Engineer: The target is an ankyrin repeat domain-containing protein from Enterobacteriaceae.

Target sequence: MISRENNKNNLFRVKSKNGVLRCLKAGMDINMCNSKGQTALFTCNVPEAIQAMIDADIDIHHLDNDGNNALFYAQNVETVELLVSGDAANLLI

Starting nanobody, numbered sequentially: EVQLVESGGGLVQTGDSLRLSCAASGSGSLILLMAWFRQAPGKQRELVARVIILLPAEYADFAKVRFTISRDTAKQTVYLQMSSLRPEDTAVYYCAVGYGGDTYWGQGTQVTVSS

Computed backbone of the complex, before any changes:
């Protein structure tokens, strides 16, 4: 099985829990990074997709190339709540 | 696009207080995390304090006693109250926000503390 990063499934564009699950079934690494060193947790604004990433054991403590974690970029209150309940006590200084 | 407008810097004496302000505008969404950084000449930019909705404020060790960050969510404004200022606090102070994988910075406000 050869996984090509350019297929239709794109972890950085997911809009649902099922979108995350399809990407994982296609063999994508949950911790894959974009050019800024960010996982999909950094850019996603869909809470159910974020929960699915956490349930799939995405590294919530990952730091991007600027030394920031995903909490720094949160786009809605529910994302903050999910990251904090995902053992995010160490996401702050 | 987010724009940050900083104010409140200046030249002060050791022991004085200053209050920095940073107003965020141009976002259609609520800004959830706002932070202050500082950069002294010849040094790397360093975190001073940050505040995120629902969480207690966090401070760098040098700031824990003498500085207080607060926010007015309705105005999308963050403040840094600096007390008992020392010459080593001399730096350009920057406001920063993160949103959707991007960081937005103010232009900075100079704080100079004379002995």
């Amino acid at each position: 099985m050869i996984s090509r990063e350019n297929n239709k499934n794109n972890l950085f564009r997911v809009k649902s829990k099922n979108g995350v699950l399809r990407c994982l079934k296609a063999g994508m690494d949950i911790n894959m990074c974009n050019s800024k060193g960010q996982t999909a947790l950094f850019t996603c604004n869909v809470p159910e997709a974020i929960q699915a990433m956490i349930d799939a054991d995405i590294d919530i403590h990952h730091l991007d190339n600027d030394g920031n974690n995903a909490l720094f970029y949160a786009q809605n209150v529910e994302t903050v709540e999910l990251l904090v309940s995902g053992d995010a006590a160490n996401l702050l200084i | 696009e987010v724009q940050l407008v900083e104010s409140g810097g200046g030249l002060v004496q050791t022991g004085d207080s200053l209050r920095l302000s940073c107003a965020a505008s141009g976002s259609g969404s609520l800004i959830l995390l706002m932070a202050w950084f500082r950069q002294a000449p010849g040094k790397q930019r360093e975190l001073v304090a940050r505040v995120i909705i629902l969480l207690p404020a966090e401070y760098a060790d040098f700031a824990k006693v003498r500085f207080t960050i607060s926010r007015d969510t309705a105005k999308q404004t963050v403040y840094l109250q600096m007390s008992s200022l020392r010459p080593e606090d001399t730096a350009v102070y920057y406001c920063a926000v993160g949103y959707g994988g991007d960081t937005y910075w103010g232009q900075g406000t100079q704080v100079t503390v004379s002995s």

Analyst: All structures and binding outcomes here are computed, not measured.

Engineer: What does D102E/T103I do in the binder's CDR3?

Analyst: It scores far below the starting design. Originally, binder D102 forms a salt bridge with target K36, and T103 rests against target F72. The mutant has no reliable pose, so its contacts offer no explanation.

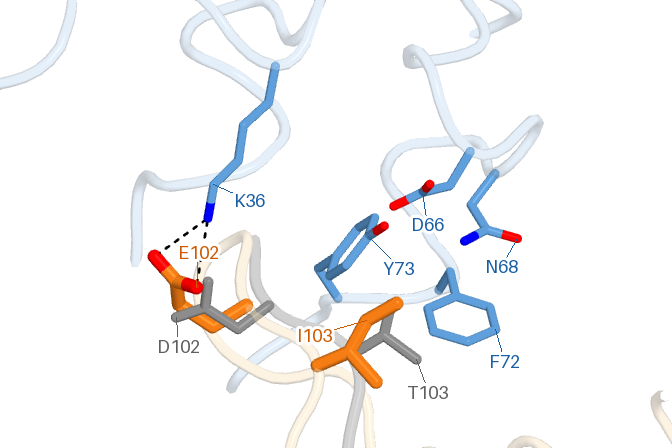
T103I and D102E near target K36, F72 and Y73, with old side chains gray, new ones orange and target residues blue. Only one of the repeated predictions is pictured each time, with dashes for its possible hydrogen bonds; the text goes by what most predictions agree on, which may be fewer bonds.

Engineer: And G28D/L33N/T103I, spanning CDR1 and CDR3?

Analyst: Predicted affinity rises, making this the incumbent. N33 keeps the leucine's contact with target F72 and adds a hydrogen bond to its backbone. I103 trades F72 for target D66 and Y73, while D28 makes no lasting contact. Binder A35 gains F72, and binder E58 loses target L92. The new hydrogen bond plausibly helps, but no mutation is isolated.

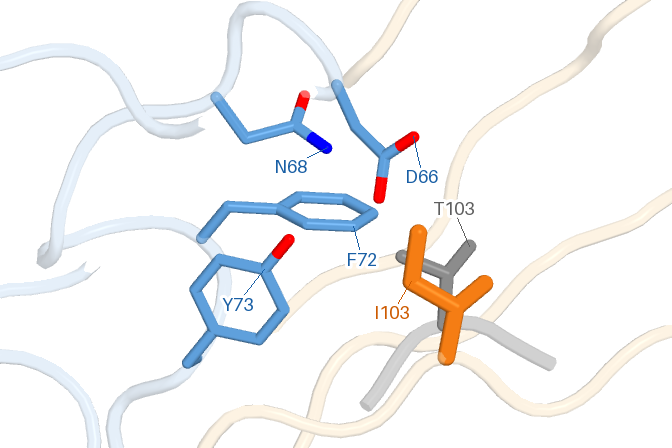
T103I beside target D66, F72 and Y73.

Engineer: What about G98A/G101E in CDR3?

Analyst: The modelled interaction gets much weaker, with no dependable pose. In the incumbent, G98 grazes target F72, Y73 and A74, while G101's backbone hydrogen-bonds to target K36, Q38 and F42. Side chains here may crowd the loop or restrict its shape.

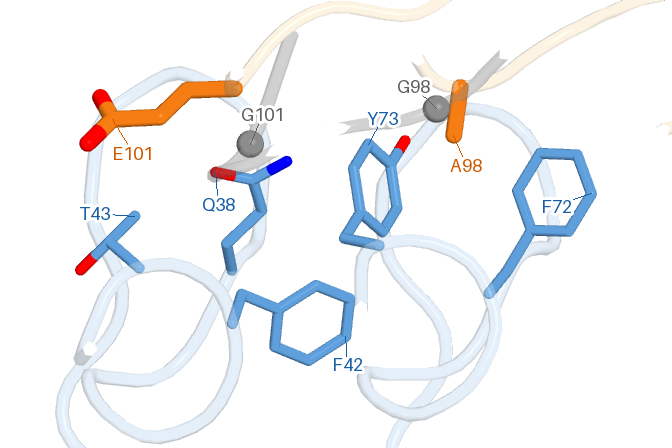
G101E and G98A near target Q38, F42 and Y73.

Engineer: How does M34R/V97H fare, in CDR1 and CDR3?

Analyst: It scores above the incumbent and replaces it. Binder position 34 has no steady contact either way, and H97, like valine, only brushes target F72. Binder L32 even loses target A74 and Q75, so the contacts don't explain the gain.

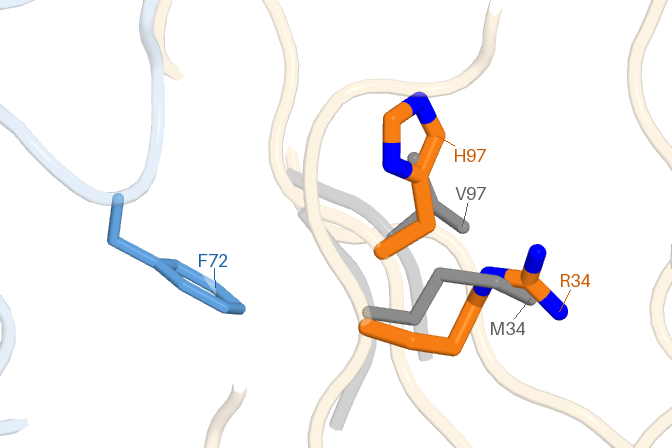
V97H and M34R with target F72.

Engineer: Suppose we make L54W in CDR2 and G100I in CDR3?

Analyst: Predicted affinity falls sharply. W54 adds target V77 to leucine's V80 and E81. I100 keeps the backbone hydrogen bond with target Y73 and reaches T43. Binder N33 gains a bond to target A74's backbone but stops packing against F72. The added bulk may shift the binder, outweighing the new contacts.

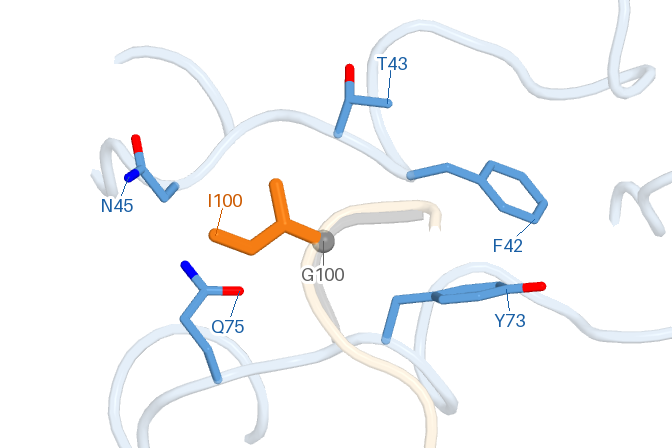
G100I among target T43, Y73 and Q75.

Engineer: What comes of L30V/H97M, in CDR1 and CDR3?

Analyst: The modelled interaction gets stronger, and both mutations carry forward. Position 30 still lacks a steady contact, and 97 still just skims target F72. However, binder L32 regains target Q75 and binder I53 regains target V77, suggesting an indirect effect on how the loops sit.

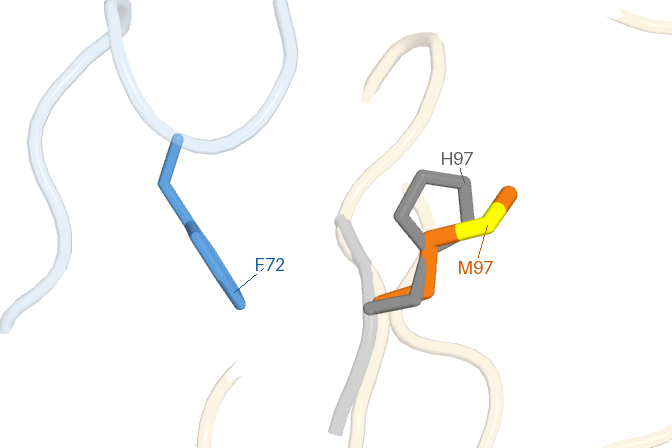
H97M beside target F72.

Engineer: And A57P in CDR2 with D102E?

Analyst: Predicted affinity is essentially unchanged, so the incumbent stays. Neither residue at 57 holds a target contact, and the longer E102 preserves the salt bridge to target K36. Both D102E and T103I have now appeared in designs that hold up, so the first result may reflect their pairing or the earlier background.

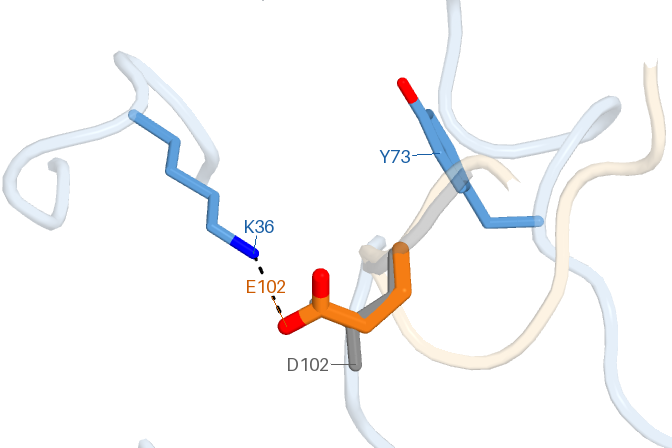
D102E near target K36 and Y73.

Engineer: What happens with L32M/M97Y/G101W?

Analyst: That design scores far below the incumbent and has no trustworthy pose. Binder L32 had rested on target Q75 and N76, and M97 had grazed F72. I suspect tryptophan disrupts G101's close backbone approach, though the other mutations could contribute.

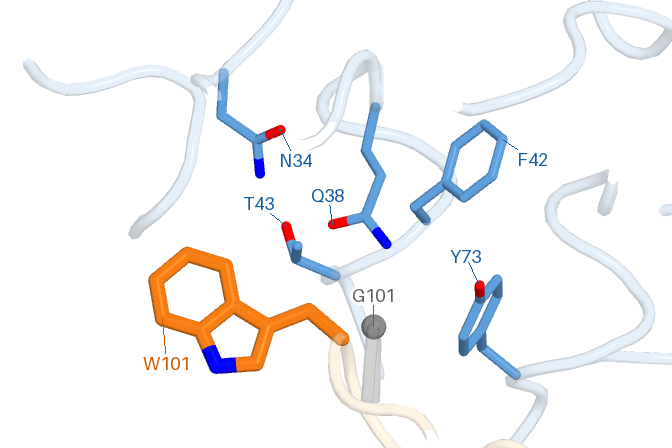
G101W near target Q38, F42 and T43.

Engineer: How about R50Q/I53V in CDR2, with G98N?

Analyst: Predicted affinity drops steeply, and the pose is uncertain. In the incumbent, R50 hydrogen-bonds to target N68 and lies against F72, while I53 touches target V77. Shorter side chains may not reach these partners, and asparagine may not fit in place of G98.

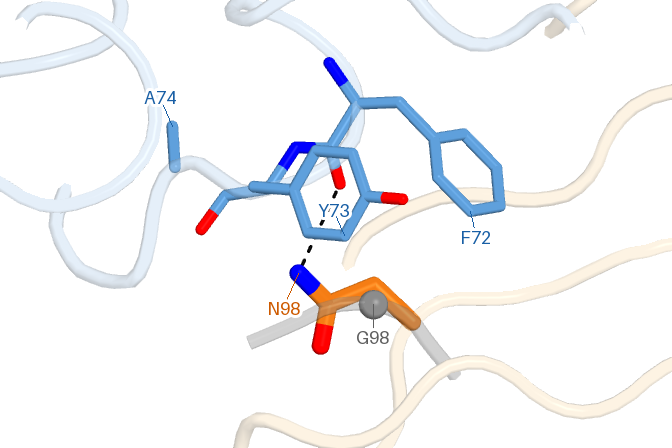
G98N beside target F72, Y73 and A74.

Engineer: What does L32V/Y99L do, in CDR1 and CDR3?

Analyst: The modelled interaction gets weaker. V32 keeps target N76, loses Q75 and picks up A74, V77 and V80. L99 still meets target Q75, but tyrosine's flat ring may suit that polar side chain better.

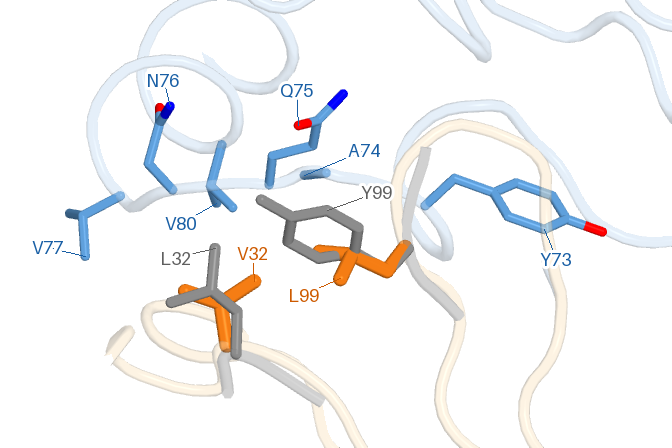
L32V and Y99L near target Q75, N76 and V77.

Engineer: And A35M/I103M, in the same two loops?

Analyst: It scores about level with the incumbent, which stays. M35 touches target F72 as alanine does, while M103 keeps target Y73 but loses D66 and F72. Binder L32, I52 and I53 gain contacts, whereas R50 loses its bond to target N68 and L55 loses target L71. These changes may cancel out.

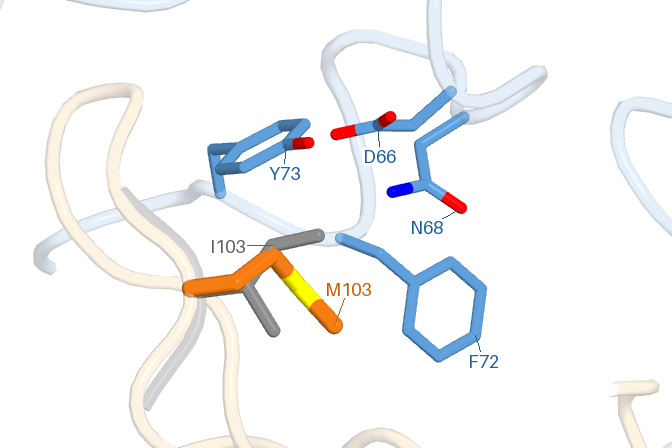
I103M near target D66, F72 and Y73.

Engineer: Where does L54M/G98N/D102Q land?

Analyst: Far below the incumbent in predicted affinity, without a reliable pose. Neutral glutamine cannot make D102's salt bridge to target K36, and methionine replaces the leucine against target V80 and E81. G98N is again a suspect, but the effects can't be separated.

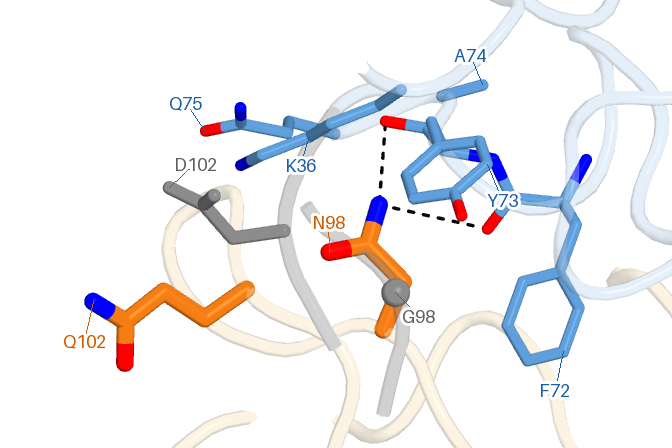
G98N and D102Q near target K36, F72 and Y73.

Engineer: What about I52M/I53Y in CDR2, with M97V?

Analyst: The modelled interaction weakens greatly. M52 keeps target L71 but exchanges V80 for F72. Y53 still contacts target V77, V97 still skims F72, and binder L32 loses target Q75. Compact isoleucines may fit these helices better, though reverting 97 to valine could also matter.

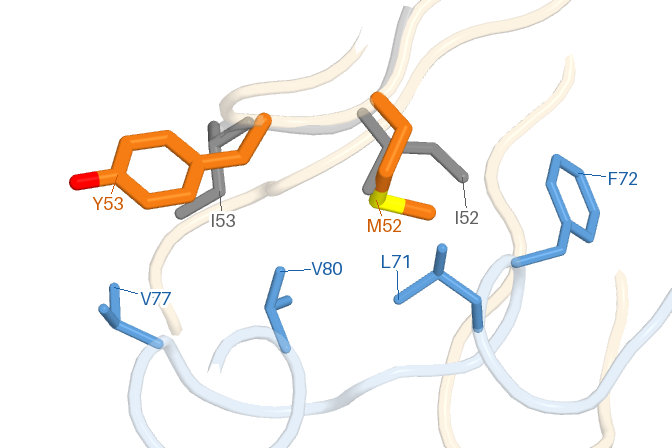
I52M and I53Y near target L71, V77 and V80.

Engineer: And exchanging isomers in CDR2, with I53L/L55I?

Analyst: Predicted affinity falls. L53 only brushes target V77 and V80, where isoleucine sat against V77. I55 retains target L71 and V84 and adds V80, which binder I52 loses. Size and hydrophobicity are preserved, so branching seems to matter on this nonpolar patch.

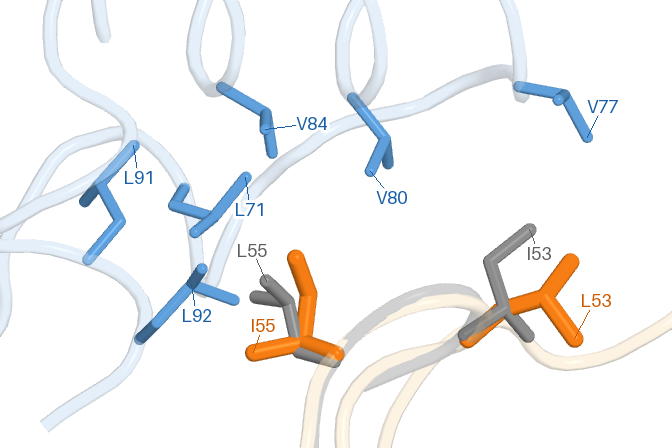
L55I and I53L near target L71, V77, V80 and V84.

Engineer: How do the aromatics in R50W/L55Y/G101Y fare?

Analyst: They score far below the incumbent, and no convincing pose emerges. Tryptophan removes the arginine group that bonds to target N68. The tyrosines may crowd L55's place against target L71 and V84, and G101's against K36, Q38 and F42.

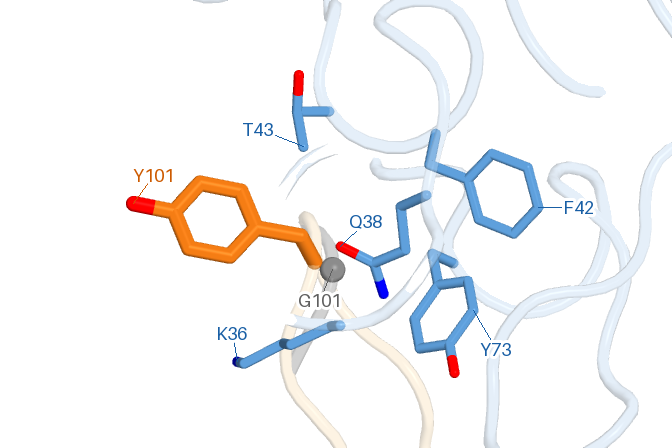
G101Y among target K36, Q38 and F42.

Engineer: What about Y99L/I103L, both in CDR3?

Analyst: This design scores below the incumbent. L99 keeps target Q75, and L103 keeps target D66 and F72 but loses Y73, while binder I52 gains F72. Both designs containing Y99L decline, which argues for tyrosine, though each has another mutation.

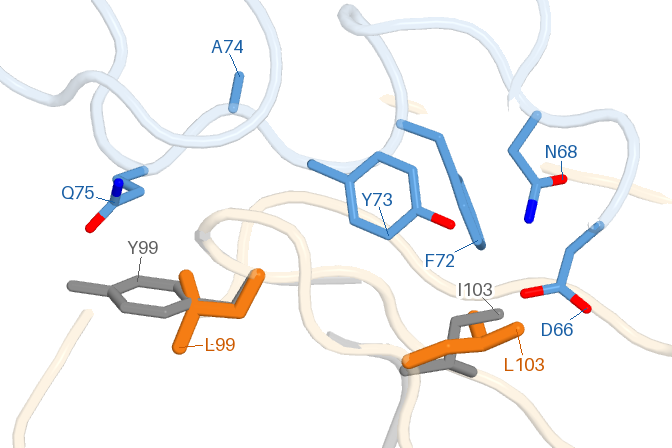
I103L and Y99L near target F72, Y73 and Q75.

Engineer: And I53D/G101P?

Analyst: Predicted affinity plunges, leaving no dependable pose. Aspartate puts a charge where I53 met the nonpolar target V77. Proline restricts the backbone and lacks an amide hydrogen, so it probably cannot reproduce G101's hydrogen bonds.

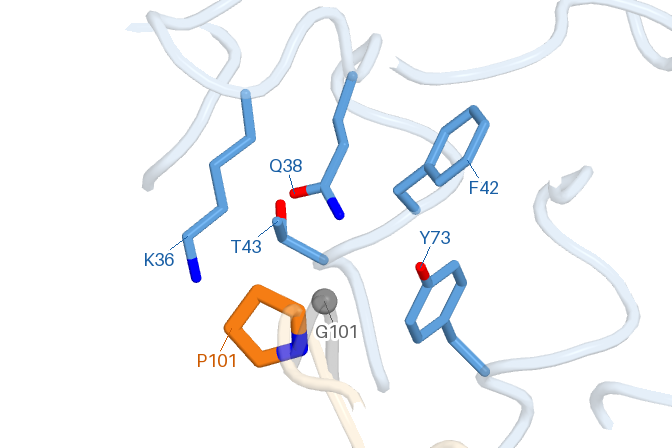
G101P near target K36, Q38 and F42.

Engineer: What is the result for L32I/G101H?

Analyst: A much weaker modelled interaction. I32 keeps target N76 and gains A74 and V77 but loses Q75. H101 retains the backbone bonds to target K36 and Q38 and presses against K36 and T43, yet loses the backbone bond with F42. That loss fits the idea that a side chain displaces this loop.

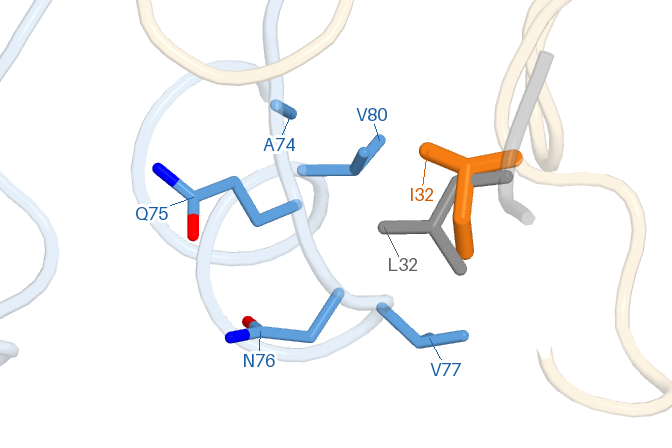
L32I near target A74, Q75, N76 and V77.

Engineer: How does L54Q/L55D/I103L do?

Analyst: It scores far below the incumbent. Q54 loses leucine's hold on target V80 and E81. D55 loses target L71 and only grazes V80 and V84. L103 keeps all of isoleucine's partners, so the likelier cause is the polar pair facing a largely hydrophobic surface.

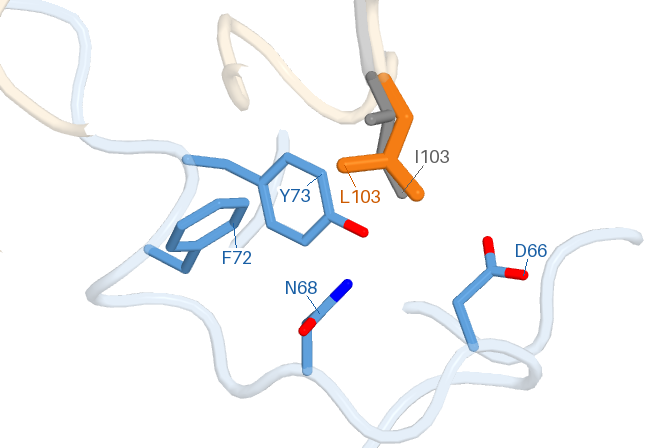
I103L beside target D66, F72 and Y73.

Engineer: Which design is best overall?

Analyst: The incumbent, G28D/L30V/L33N/M34R/V97M/T103I relative to the start. Its predicted affinity is far higher, and its interface is modelled with confidence.

Final sequence: EVQLVESGGGLVQTGDSLRLSCAASGSDSVILNRAWFRQAPGKQRELVARVIILLPAEYADFAKVRFTISRDTAKQTVYLQMSSLRPEDTAVYYCAMGYGGDIYWGQGTQVTVSS

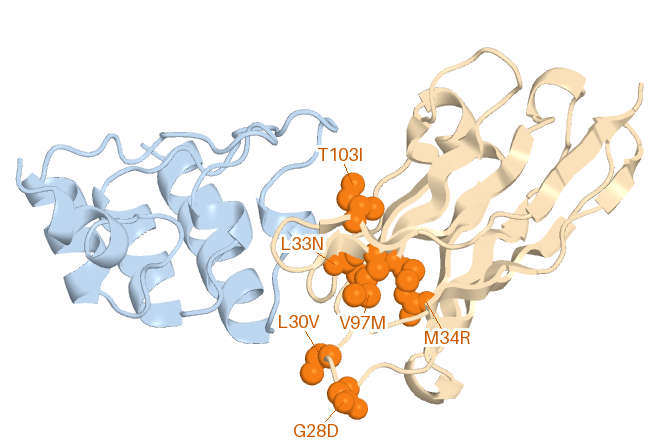
The final complex, with the target pale blue, the binder pale orange and side chains differing from the start as orange spheres.

Engineer: So what does this target want from a binder?

Analyst: The predictions favor aliphatic side chains on its helices: binder I52, I53, L54 and L55 cover target L71, V77, V80, E81 and V84. Target F72 is surrounded by binder N33, A35, R50 and I103, with N33 bonding to its backbone and R50 to target N68. Binder L32 and Y99 flank target Q75.

In CDR3, they favor glycine at 98, 100 and 101, with the latter two making backbone hydrogen bonds, and an acid at 102 facing target K36. Methionine appears tolerated at 35 and 103.

Since the mutations came in groups, single-position preferences remain inferences. With that caveat, the predictions argue against replacing those glycines, putting polar or aromatic residues at 52 to 55, or adding bulk merely to gain contacts.